Engineer: The target is a putative pre-16S rRNA nuclease from Atribacterota, possibly one domain of it: MKKILAVDIGEKRIGLSYNRGTSFASPLKVISSESLKKNVVHIIEVAQQIQAEVIVLGLPLRLNNSAKSEAQKIMAFRELLTKGFPGEVVLFDERLTTKEAEKRLLEADVSRKKRKMVIDQLAATIILQTYIDSTQI

The starting design is a 69-residue minibinder: DNDDENKKKVLRASVGLFNYRQEEIKVKRMLRRALRRGSSKRRIRRVRKMLREVRELIRESKITIAIYQ

Here is the predicted structure of the unmutated complex.
Amino acid sequence: MKKILAVDIGEKRIGLSYNRGTSFASPLKVISSESLKKNVVHIIEVAQQIQAEVIVLGLPLRLNNSAKSEAQKIMAFRELLTKGFPGEVVLFDERLTTKEAEKRLLEADVSRKKRKMVIDQLAATIILQTYIDSTQI
Amino acid sequence: DNDDENKKKVLRASVGLFNYRQEEIKVKRMLRRALRRGSSKRRIRRVRKMLREVRELIRESKITIAIYQ
């Protein structure tokens, strides 16, 4: 299995998940969002540390006109990552994954405070797991 | 400080465990289907490997939670 890093880019925080070369997504960490260039450098550094062959970017394309601005931001990330990362950079539709993460936490009766603490790692993990599952036959 | 890092380890392991338990159910279903359909030996070996891998991740997550909780 290829080594994959998944990235969930939020306004304040960036969730990271990796598969450790297996068919299963593992949480890696959550980093504070800074400028576009600093975030790209940090993501490439993490990708190098885990020897990632693929970076998967979550792409919030779905729902309304505000998603256009976020999509443009993600495209800027992809462009800069592609320049600095020798492996493959893949966009992946994340529109169901944040909702799925919240649903799973509610079903497990996780408090609202704890949900905020873990949602970025869980969302990134679900993005990666969904990507992995879609590529396996 | 060490408490904060331990809490982060437990939260991260709990997120992983949450995902892996759901994935184990999916992989068990995949294995049952592959056996029922008479899938290739290569396919069955791959799905059995996936099941072993997810179970190892579950075990690792539980150990991490137990150590740092």
């Amino acid at each position: 299995m290829k080594k994959i890093l998944a990235v969930d880019i939020g306004e304040k925080r960036i969730g990271l998940s990796y598969n450790r070369g297996t068919s299963f997504a593992s949480p890696l960490k959550v980093i504070s969002s800074e400028s576009l260039k600093k975030n790209v450098v940090h993501i490439i550094e993490v990708a190098q540390q885990i020897q990632a062959e693929v970076i998967v970017l979550g792409l919030p394309l779905r729902l309304n006109n505000s998603a256009k601005s976020e999509a443009q931001k993600i495209m800027a990330f992809r462009e800069l990552l592609t320049k600095g990362f020798p492996g493959e950079v893949v966009l992946f539709d994340e529109r169901l994954t944040t909702k799925e993460a919240e649903k799973r936490l509610l079903e497990a009766d996780v408090s609202r405070k704890k949900r905020k603490m873990v949602i970025d790692q869980l969302a990134a993990t679900i993005i990666l797991q969904t990507y992995i599952d879609s590529t396996q036959i | 400080d060490n408490d904060d890092e331990n809490k982060k380890k437990v939260l991260r392991a709990s997120v992983g465990l949450f995902n892996y338990r759901q994935e184990e159910i999916k992989v068990k279903r995949m294995l049952r289907r592959a056996l029922r359909r008479g899938s290739s030996k290569r396919r069955i070996r791959r799905v059995r490997k996936m099941l072993r891998e997810v179970r190892e991740l579950i075990r690792e997550s539980k150990i991490t939670i137990a150590i740092y909780q």

Where do they meet?

Analyst: The binder's first helix lies across target strand residues S26 and P27 and a helical surface including R104, V118, L122, Q129 and D133. Both binder helices surround F24 in a target loop, and the second also reaches target R20. All structures and effects here come from a prediction model, so real binding may differ.

Engineer: Take the starting design as the baseline. Binder K28, in the first helix, has no steady target contact. Should I expect K28->I to leave binding intact, or change it?

Analyst: Expect a large change for the worse, so K28 stays. The variant has no reliable placement on the target. Interface contacts don't explain this, though the lysine may matter to the binder's own helices.

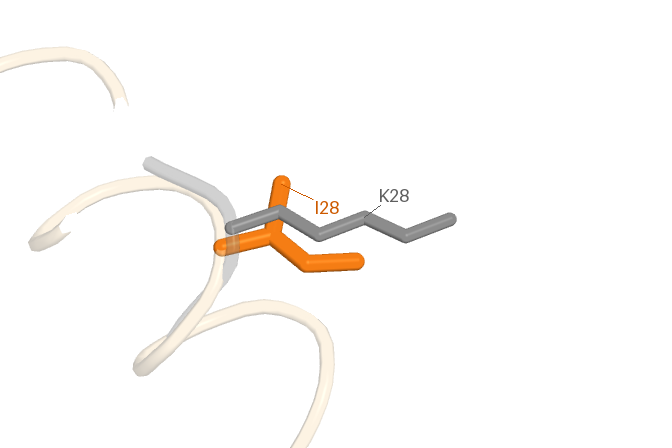
K28->I overlaid on the baseline pose, with the old side chain gray and the new one orange; target residues, blue in close-ups, are too distant to appear. These views use one predicted model apiece and draw its polar contacts as dashes; the description keeps to bonds found in a majority of the models.

Engineer: Binder E60, in the second helix, forms a salt bridge with target R20. Does E60->R do anything to binding at all?

Analyst: Yes, it greatly weakens predicted binding and is dropped. No dependable complex emerges. Reversing the charge probably replaces attraction to R20 with repulsion.

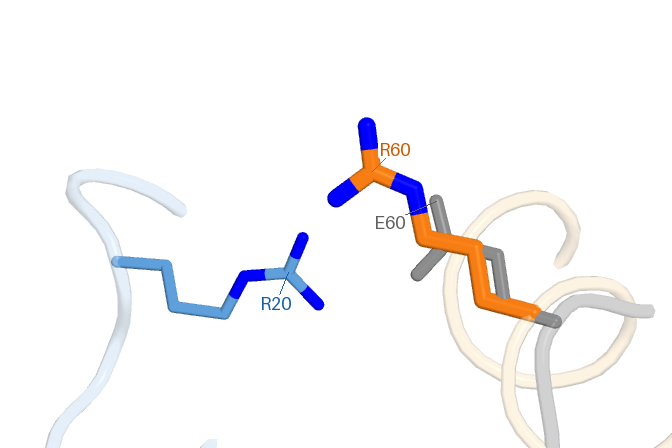
E60->R overlaid on the baseline pose, with target R20.

Engineer: M50, on the same binder helix, rests against target S23 and F24. Will M50->Y let the binder engage more strongly?

Analyst: No, far less strongly in the prediction, so M50 stays. The binder's position becomes uncertain. A rigid aromatic ring may not fit where flexible methionine can follow the shape of the loop.

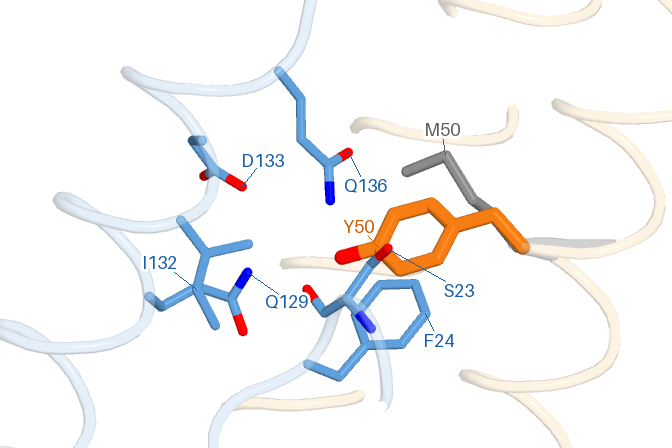
M50->Y overlaid on the baseline pose, with target S23, F24, Q129, I132, D133 and Q136.

Engineer: Binder K26, in the first helix, forms a salt bridge with target D133 but sits near the target's positive R104. Does the K26->Q variant weaken or strengthen the association?

Analyst: It weakens the modelled association sharply and is discarded. There is no convincing bound arrangement. Glutamine removes both attraction and repulsion, so the pairing with D133 seems to be worth more than relief near R104.

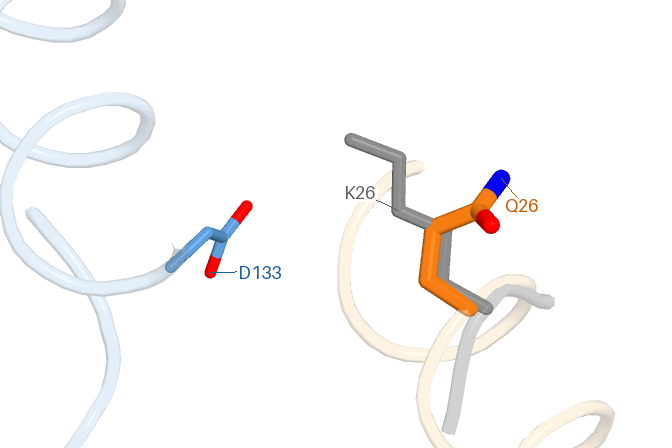
K26->Q overlaid on the baseline pose, with target D133.

Engineer: Back at the binder glutamate paired with target R20, would you expect E60->D to help engagement?

Analyst: No, it is predicted to hinder it, and E60 remains. The binding geometry is again uncertain. Aspartate keeps the charge but is one methylene shorter, which suggests that reach matters too.

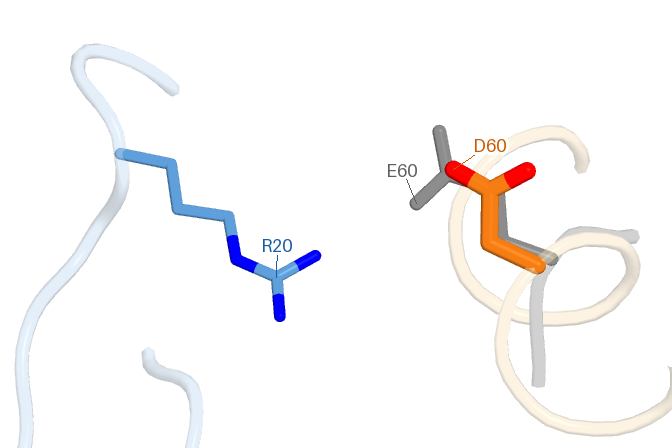
E60->D with target R20.

Engineer: Binder E23, in the first helix, lies against target F24 and Q129, close to the negative D133. Is E23->Q expected to enhance or reduce affinity?

Analyst: It is expected to enhance it greatly, and this variant becomes the baseline. Q23 still touches F24 and Q129 and adds a hydrogen bond to Q129, while binder F18 loses contact with target A108. The amide probably helps by removing repulsion from D133 and supplying a hydrogen bond donor in nearly the same shape.

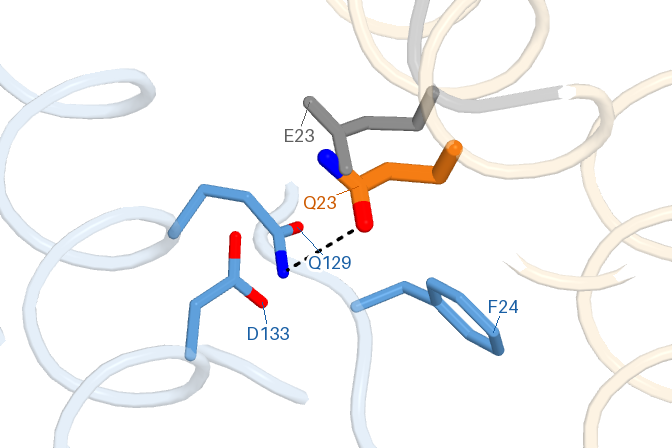
E23->Q with target F24, Q129 and D133.

Engineer: With that glutamine touching target F24 and bonding to Q129, should I expect Q23->L to preserve binding or change it?

Analyst: Predicted binding changes much for the worse, so Q23 is kept. The variant cannot be placed with confidence. Leucine is also uncharged, so removing charge is apparently not enough; the amide's polarity or shape seems to count.

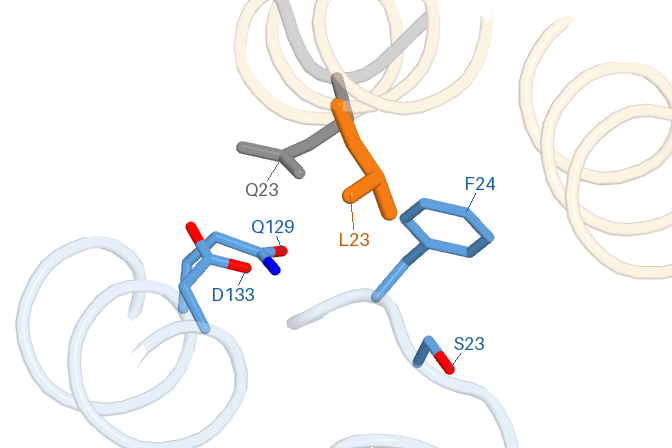
Q23->L overlaid on the baseline pose, with target S23, F24, Q129 and D133.

Engineer: Binder Y20, in the first helix, contacts target F24 and hydrogen-bonds to S26. Does Y20->N affect binding at all?

Analyst: Yes, computed binding is much weaker, and Y20 stays. N20 only grazes target F24 and A25. Binder N19 and Q23 lose their hydrogen bonds to target Q129, although binder R12 gains target L28 and binder F18 gains target L105 and A108. The smaller side chain may fail to reach S26 and let the helix settle differently.

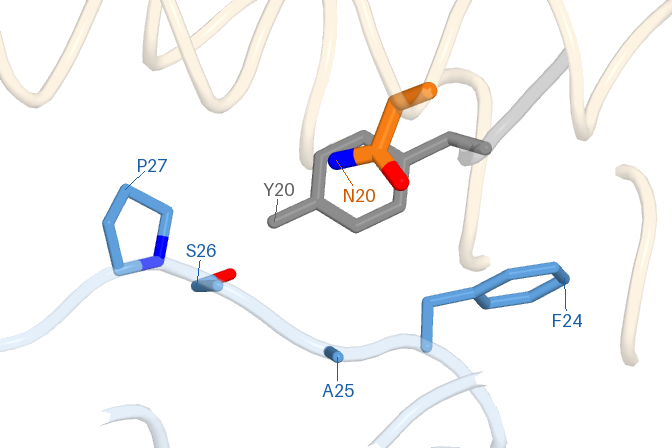
Y20->N with target F24, A25, S26 and P27.

Engineer: At that same tyrosine beside target F24 and S26, will Y20->S give stronger engagement?

Analyst: No, the prediction is far weaker, and the baseline holds. S20 makes no lasting target contact, and the same bonds to target Q129 disappear. Binder R12 gains a hydrogen bond to the backbone of target L28, and binder F18 regains target A108. Serine, like asparagine, is probably too short to span this gap.

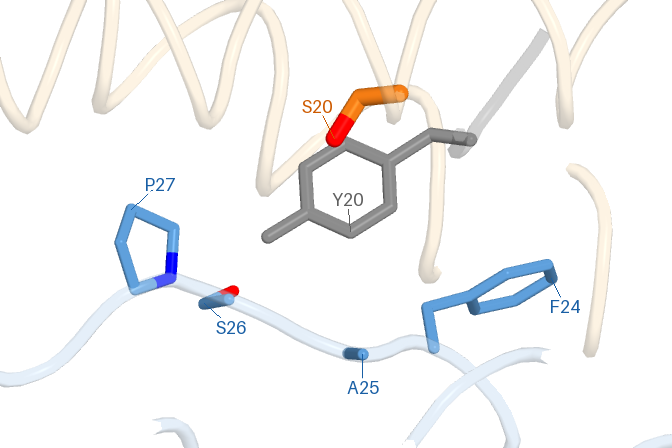
Y20->S with target F24, A25, S26 and P27.

Engineer: Binder E53, in the second helix, leans on target T22 and F24. Does the E53->I variant weaken or strengthen the association?

Analyst: It greatly weakens the predicted association, so E53 remains. No trustworthy pose is available to show why. Isoleucine branches near the backbone and may fit this loop less well than a flexible chain with a polar tip.

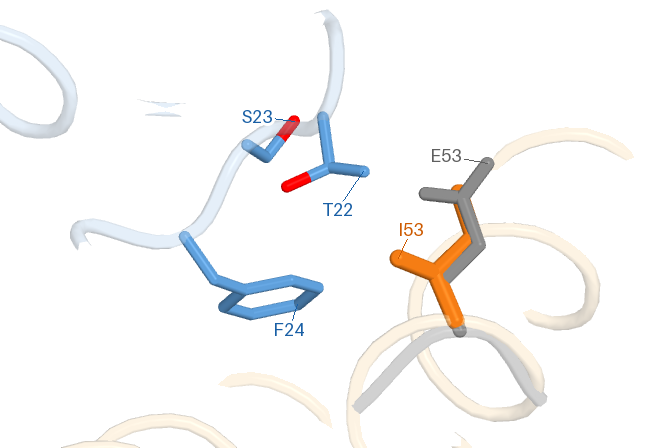
E53->I overlaid on the baseline pose, with target T22, S23 and F24.

Engineer: Binder E60 still pairs with target R20. Would you expect E60->W to help?

Analyst: No, it is expected to hinder engagement severely and is set aside. The binder has no well-defined placement. Tryptophan can stack against arginine, but the arginine, aspartate and tryptophan variants together suggest a need for negative charge at glutamate's length.

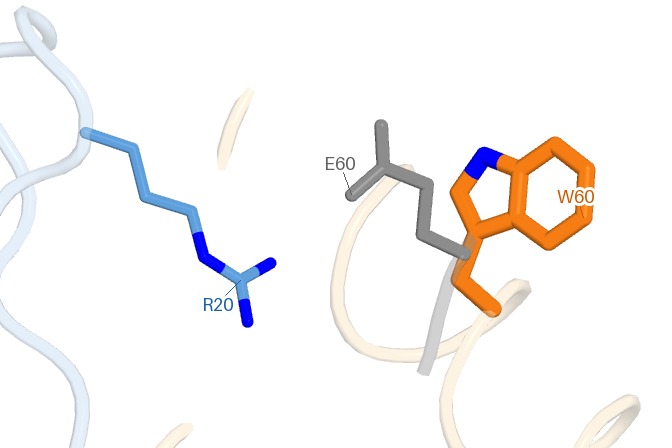
E60->W with target R20.

Engineer: Binder N19, in the first helix, touches target T125 and hydrogen-bonds to Q129 and the A25 backbone. Is N19->H expected to be affinity-enhancing or affinity-reducing?

Analyst: It is expected to be enhancing, and joins E23->Q in the baseline. H19 gives up the A25 bond but keeps T125, and both packs against and bonds to Q129. Binder R12 gains target L28, and binder F18 gains target L105 and A108. Meanwhile, binder Y20 leaves target F24, and binder Q23 loses its bond to Q129. The ring may seat the helix more snugly, outweighing those losses.

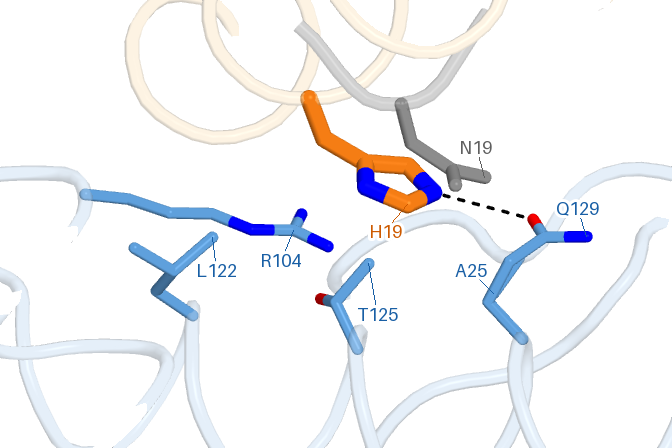
N19->H with target A25, R104, L122, T125 and Q129.

Engineer: Binder F18, in the first helix, now sits among target R104, L105, A108 and L122. Should I expect F18->L to leave binding intact, or change it?

Analyst: Expect it to stay about intact, with no gain to carry forward. L18 retains only the L105 contact. A smaller hydrophobic residue apparently suffices, so the ring's wider contacts may contribute little.

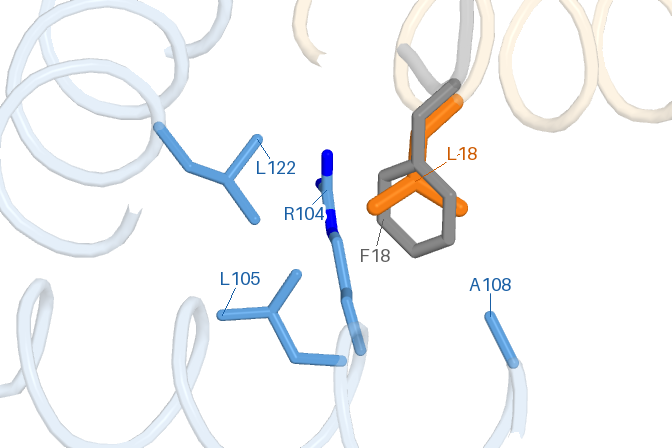
F18->L with target R104, L105, A108 and L122.

Engineer: In this baseline, binder Y20 touches and hydrogen-bonds to target S26. Does Y20->H do anything to binding?

Analyst: Not really; it is predicted to be neutral, and Y20 stays. H20 keeps both interactions with S26 and adds a hydrogen bond to the backbone of target A25. A polar ring may supply the reach that asparagine and serine lack, though those variants do not contain H19.

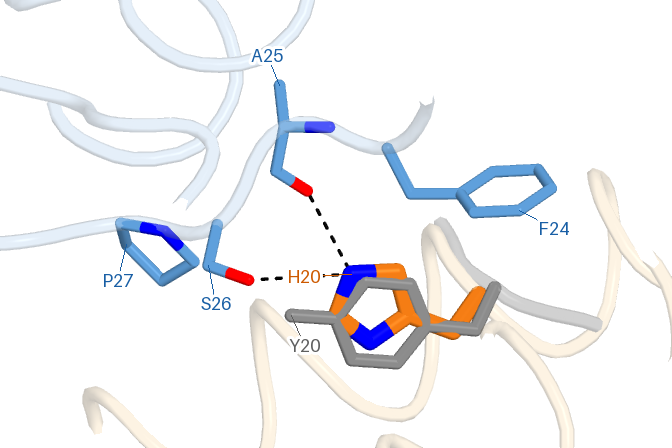
Y20->H with target F24, A25, S26 and P27.

Engineer: Binder V54, in the second helix, sits against target F24. Will V54->W let the binder engage more strongly?

Analyst: No, much less strongly as modelled, so V54 is kept. W54 touches F24 and reaches target Q129, but binder Q23 and V27 lose F24, and binder Q22 loses its hydrogen bond to target R104. The bulky indole probably crowds the first helix away from F24.

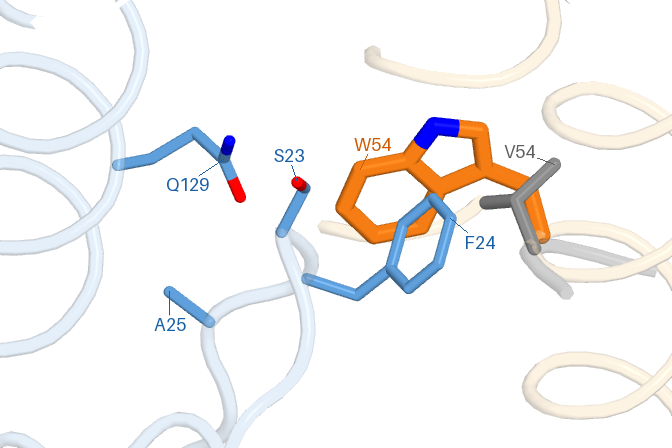
V54->W with target S23, F24, A25 and Q129.

Engineer: Binder G16, in the first helix, just brushes target P27. Does the G16->I variant weaken or strengthen the association?

Analyst: It weakens the computed association greatly, and G16 remains. I16 contacts P27, but binder R12 and V15 lose it, and R12 also loses target L28. New contacts join binder L11 to target K114, binder V15 to target L105, and binder Y20 to the target A25 backbone. Glycine likely leaves room for the proline, whereas isoleucine displaces the helix.

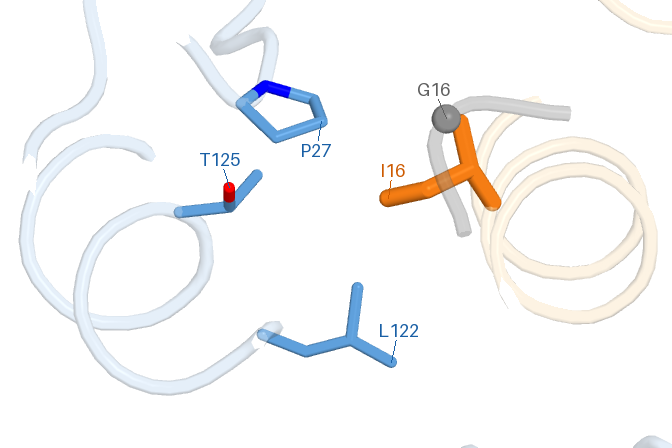
G16->I with target P27, L122 and T125.

Engineer: Binder Q22, in the first helix, lies along target R104 and hydrogen-bonds to it. Would you expect Q22->L to help engagement?

Analyst: No, predicted engagement seems unaffected, and the baseline is unchanged. L22 still rests against R104 without the hydrogen bond. That bond may add little, perhaps because water competes for it.

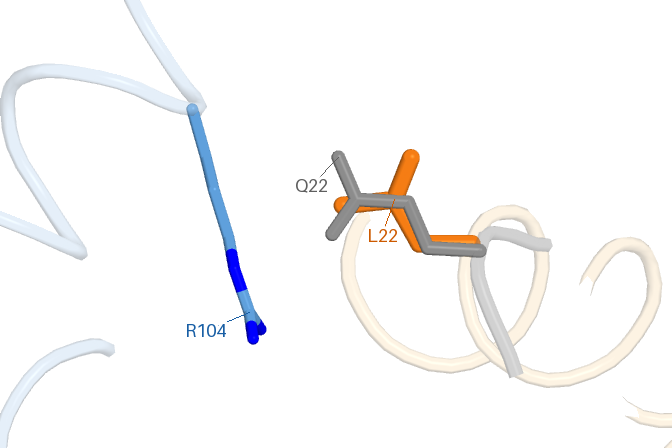
Q22->L with target R104.

Engineer: For that same glutamine bonded to target R104, is Q22->H expected to enhance or reduce affinity?

Analyst: It is expected to do neither, so Q22 stays. H22 also touches R104 without bonding to it. Glutamine, leucine and histidine faring alike suggests that simple packing is enough here.

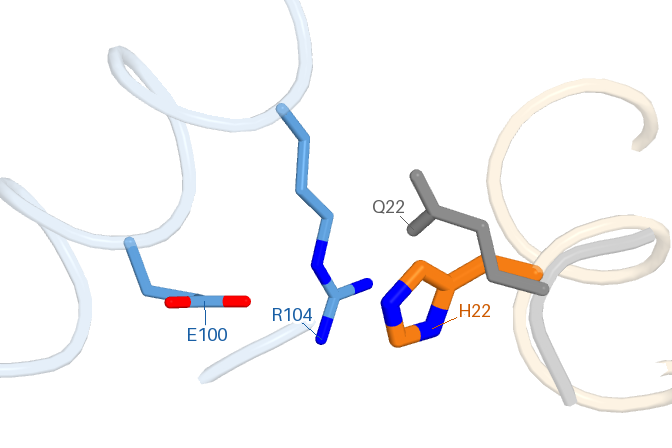
Q22->H with target E100 and R104.

Engineer: Which design comes out best overall?

Analyst: The N19->H/E23->Q variant, which has a confidently modelled interface and is predicted to bind far better than the start: DNDDENKKKVLRASVGLFHYRQQEIKVKRMLRRALRRGSSKRRIRRVRKMLREVRELIRESKITIAIYQ

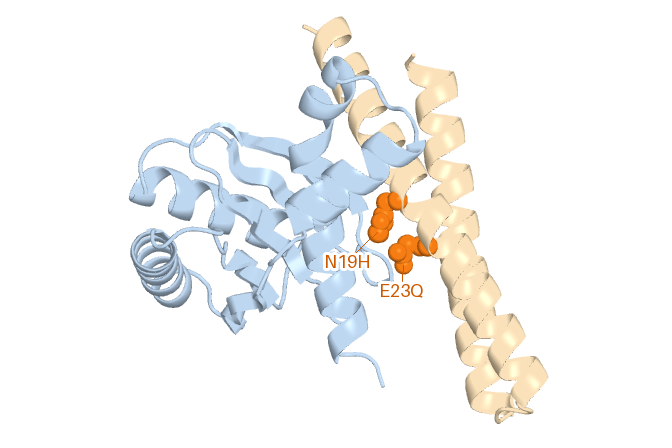
The final complex, with the target pale blue, the binder pale orange and the N19->H/E23->Q side chains as orange spheres.

Engineer: What does this target want from a binder?

Analyst: The predictions favor a close fit around target F24, supplied by binder Q23, V27, M50, E53, V54 and L57. Near target Q129, they prefer histidine at binder position 19 and a neutral amide at 23. They also favor binder K26 opposite target D133, binder E60 opposite target R20, a hydrogen-bonding ring at 20 for target S26, and glycine at 16 beside target P27. Binder L11 and V15 cover the hydrophobic surface around target V118, though no variant tests them.

On the binder, position 18 accepts leucine, and 22 accepts leucine or histidine. The predictions argue against added bulk at 16, 50 or 54, short side chains at 20, glutamate or leucine at 23, and disturbing either salt bridge. They also disfavor isoleucine at 53 and at 28, even though K28 makes no steady contact with the target.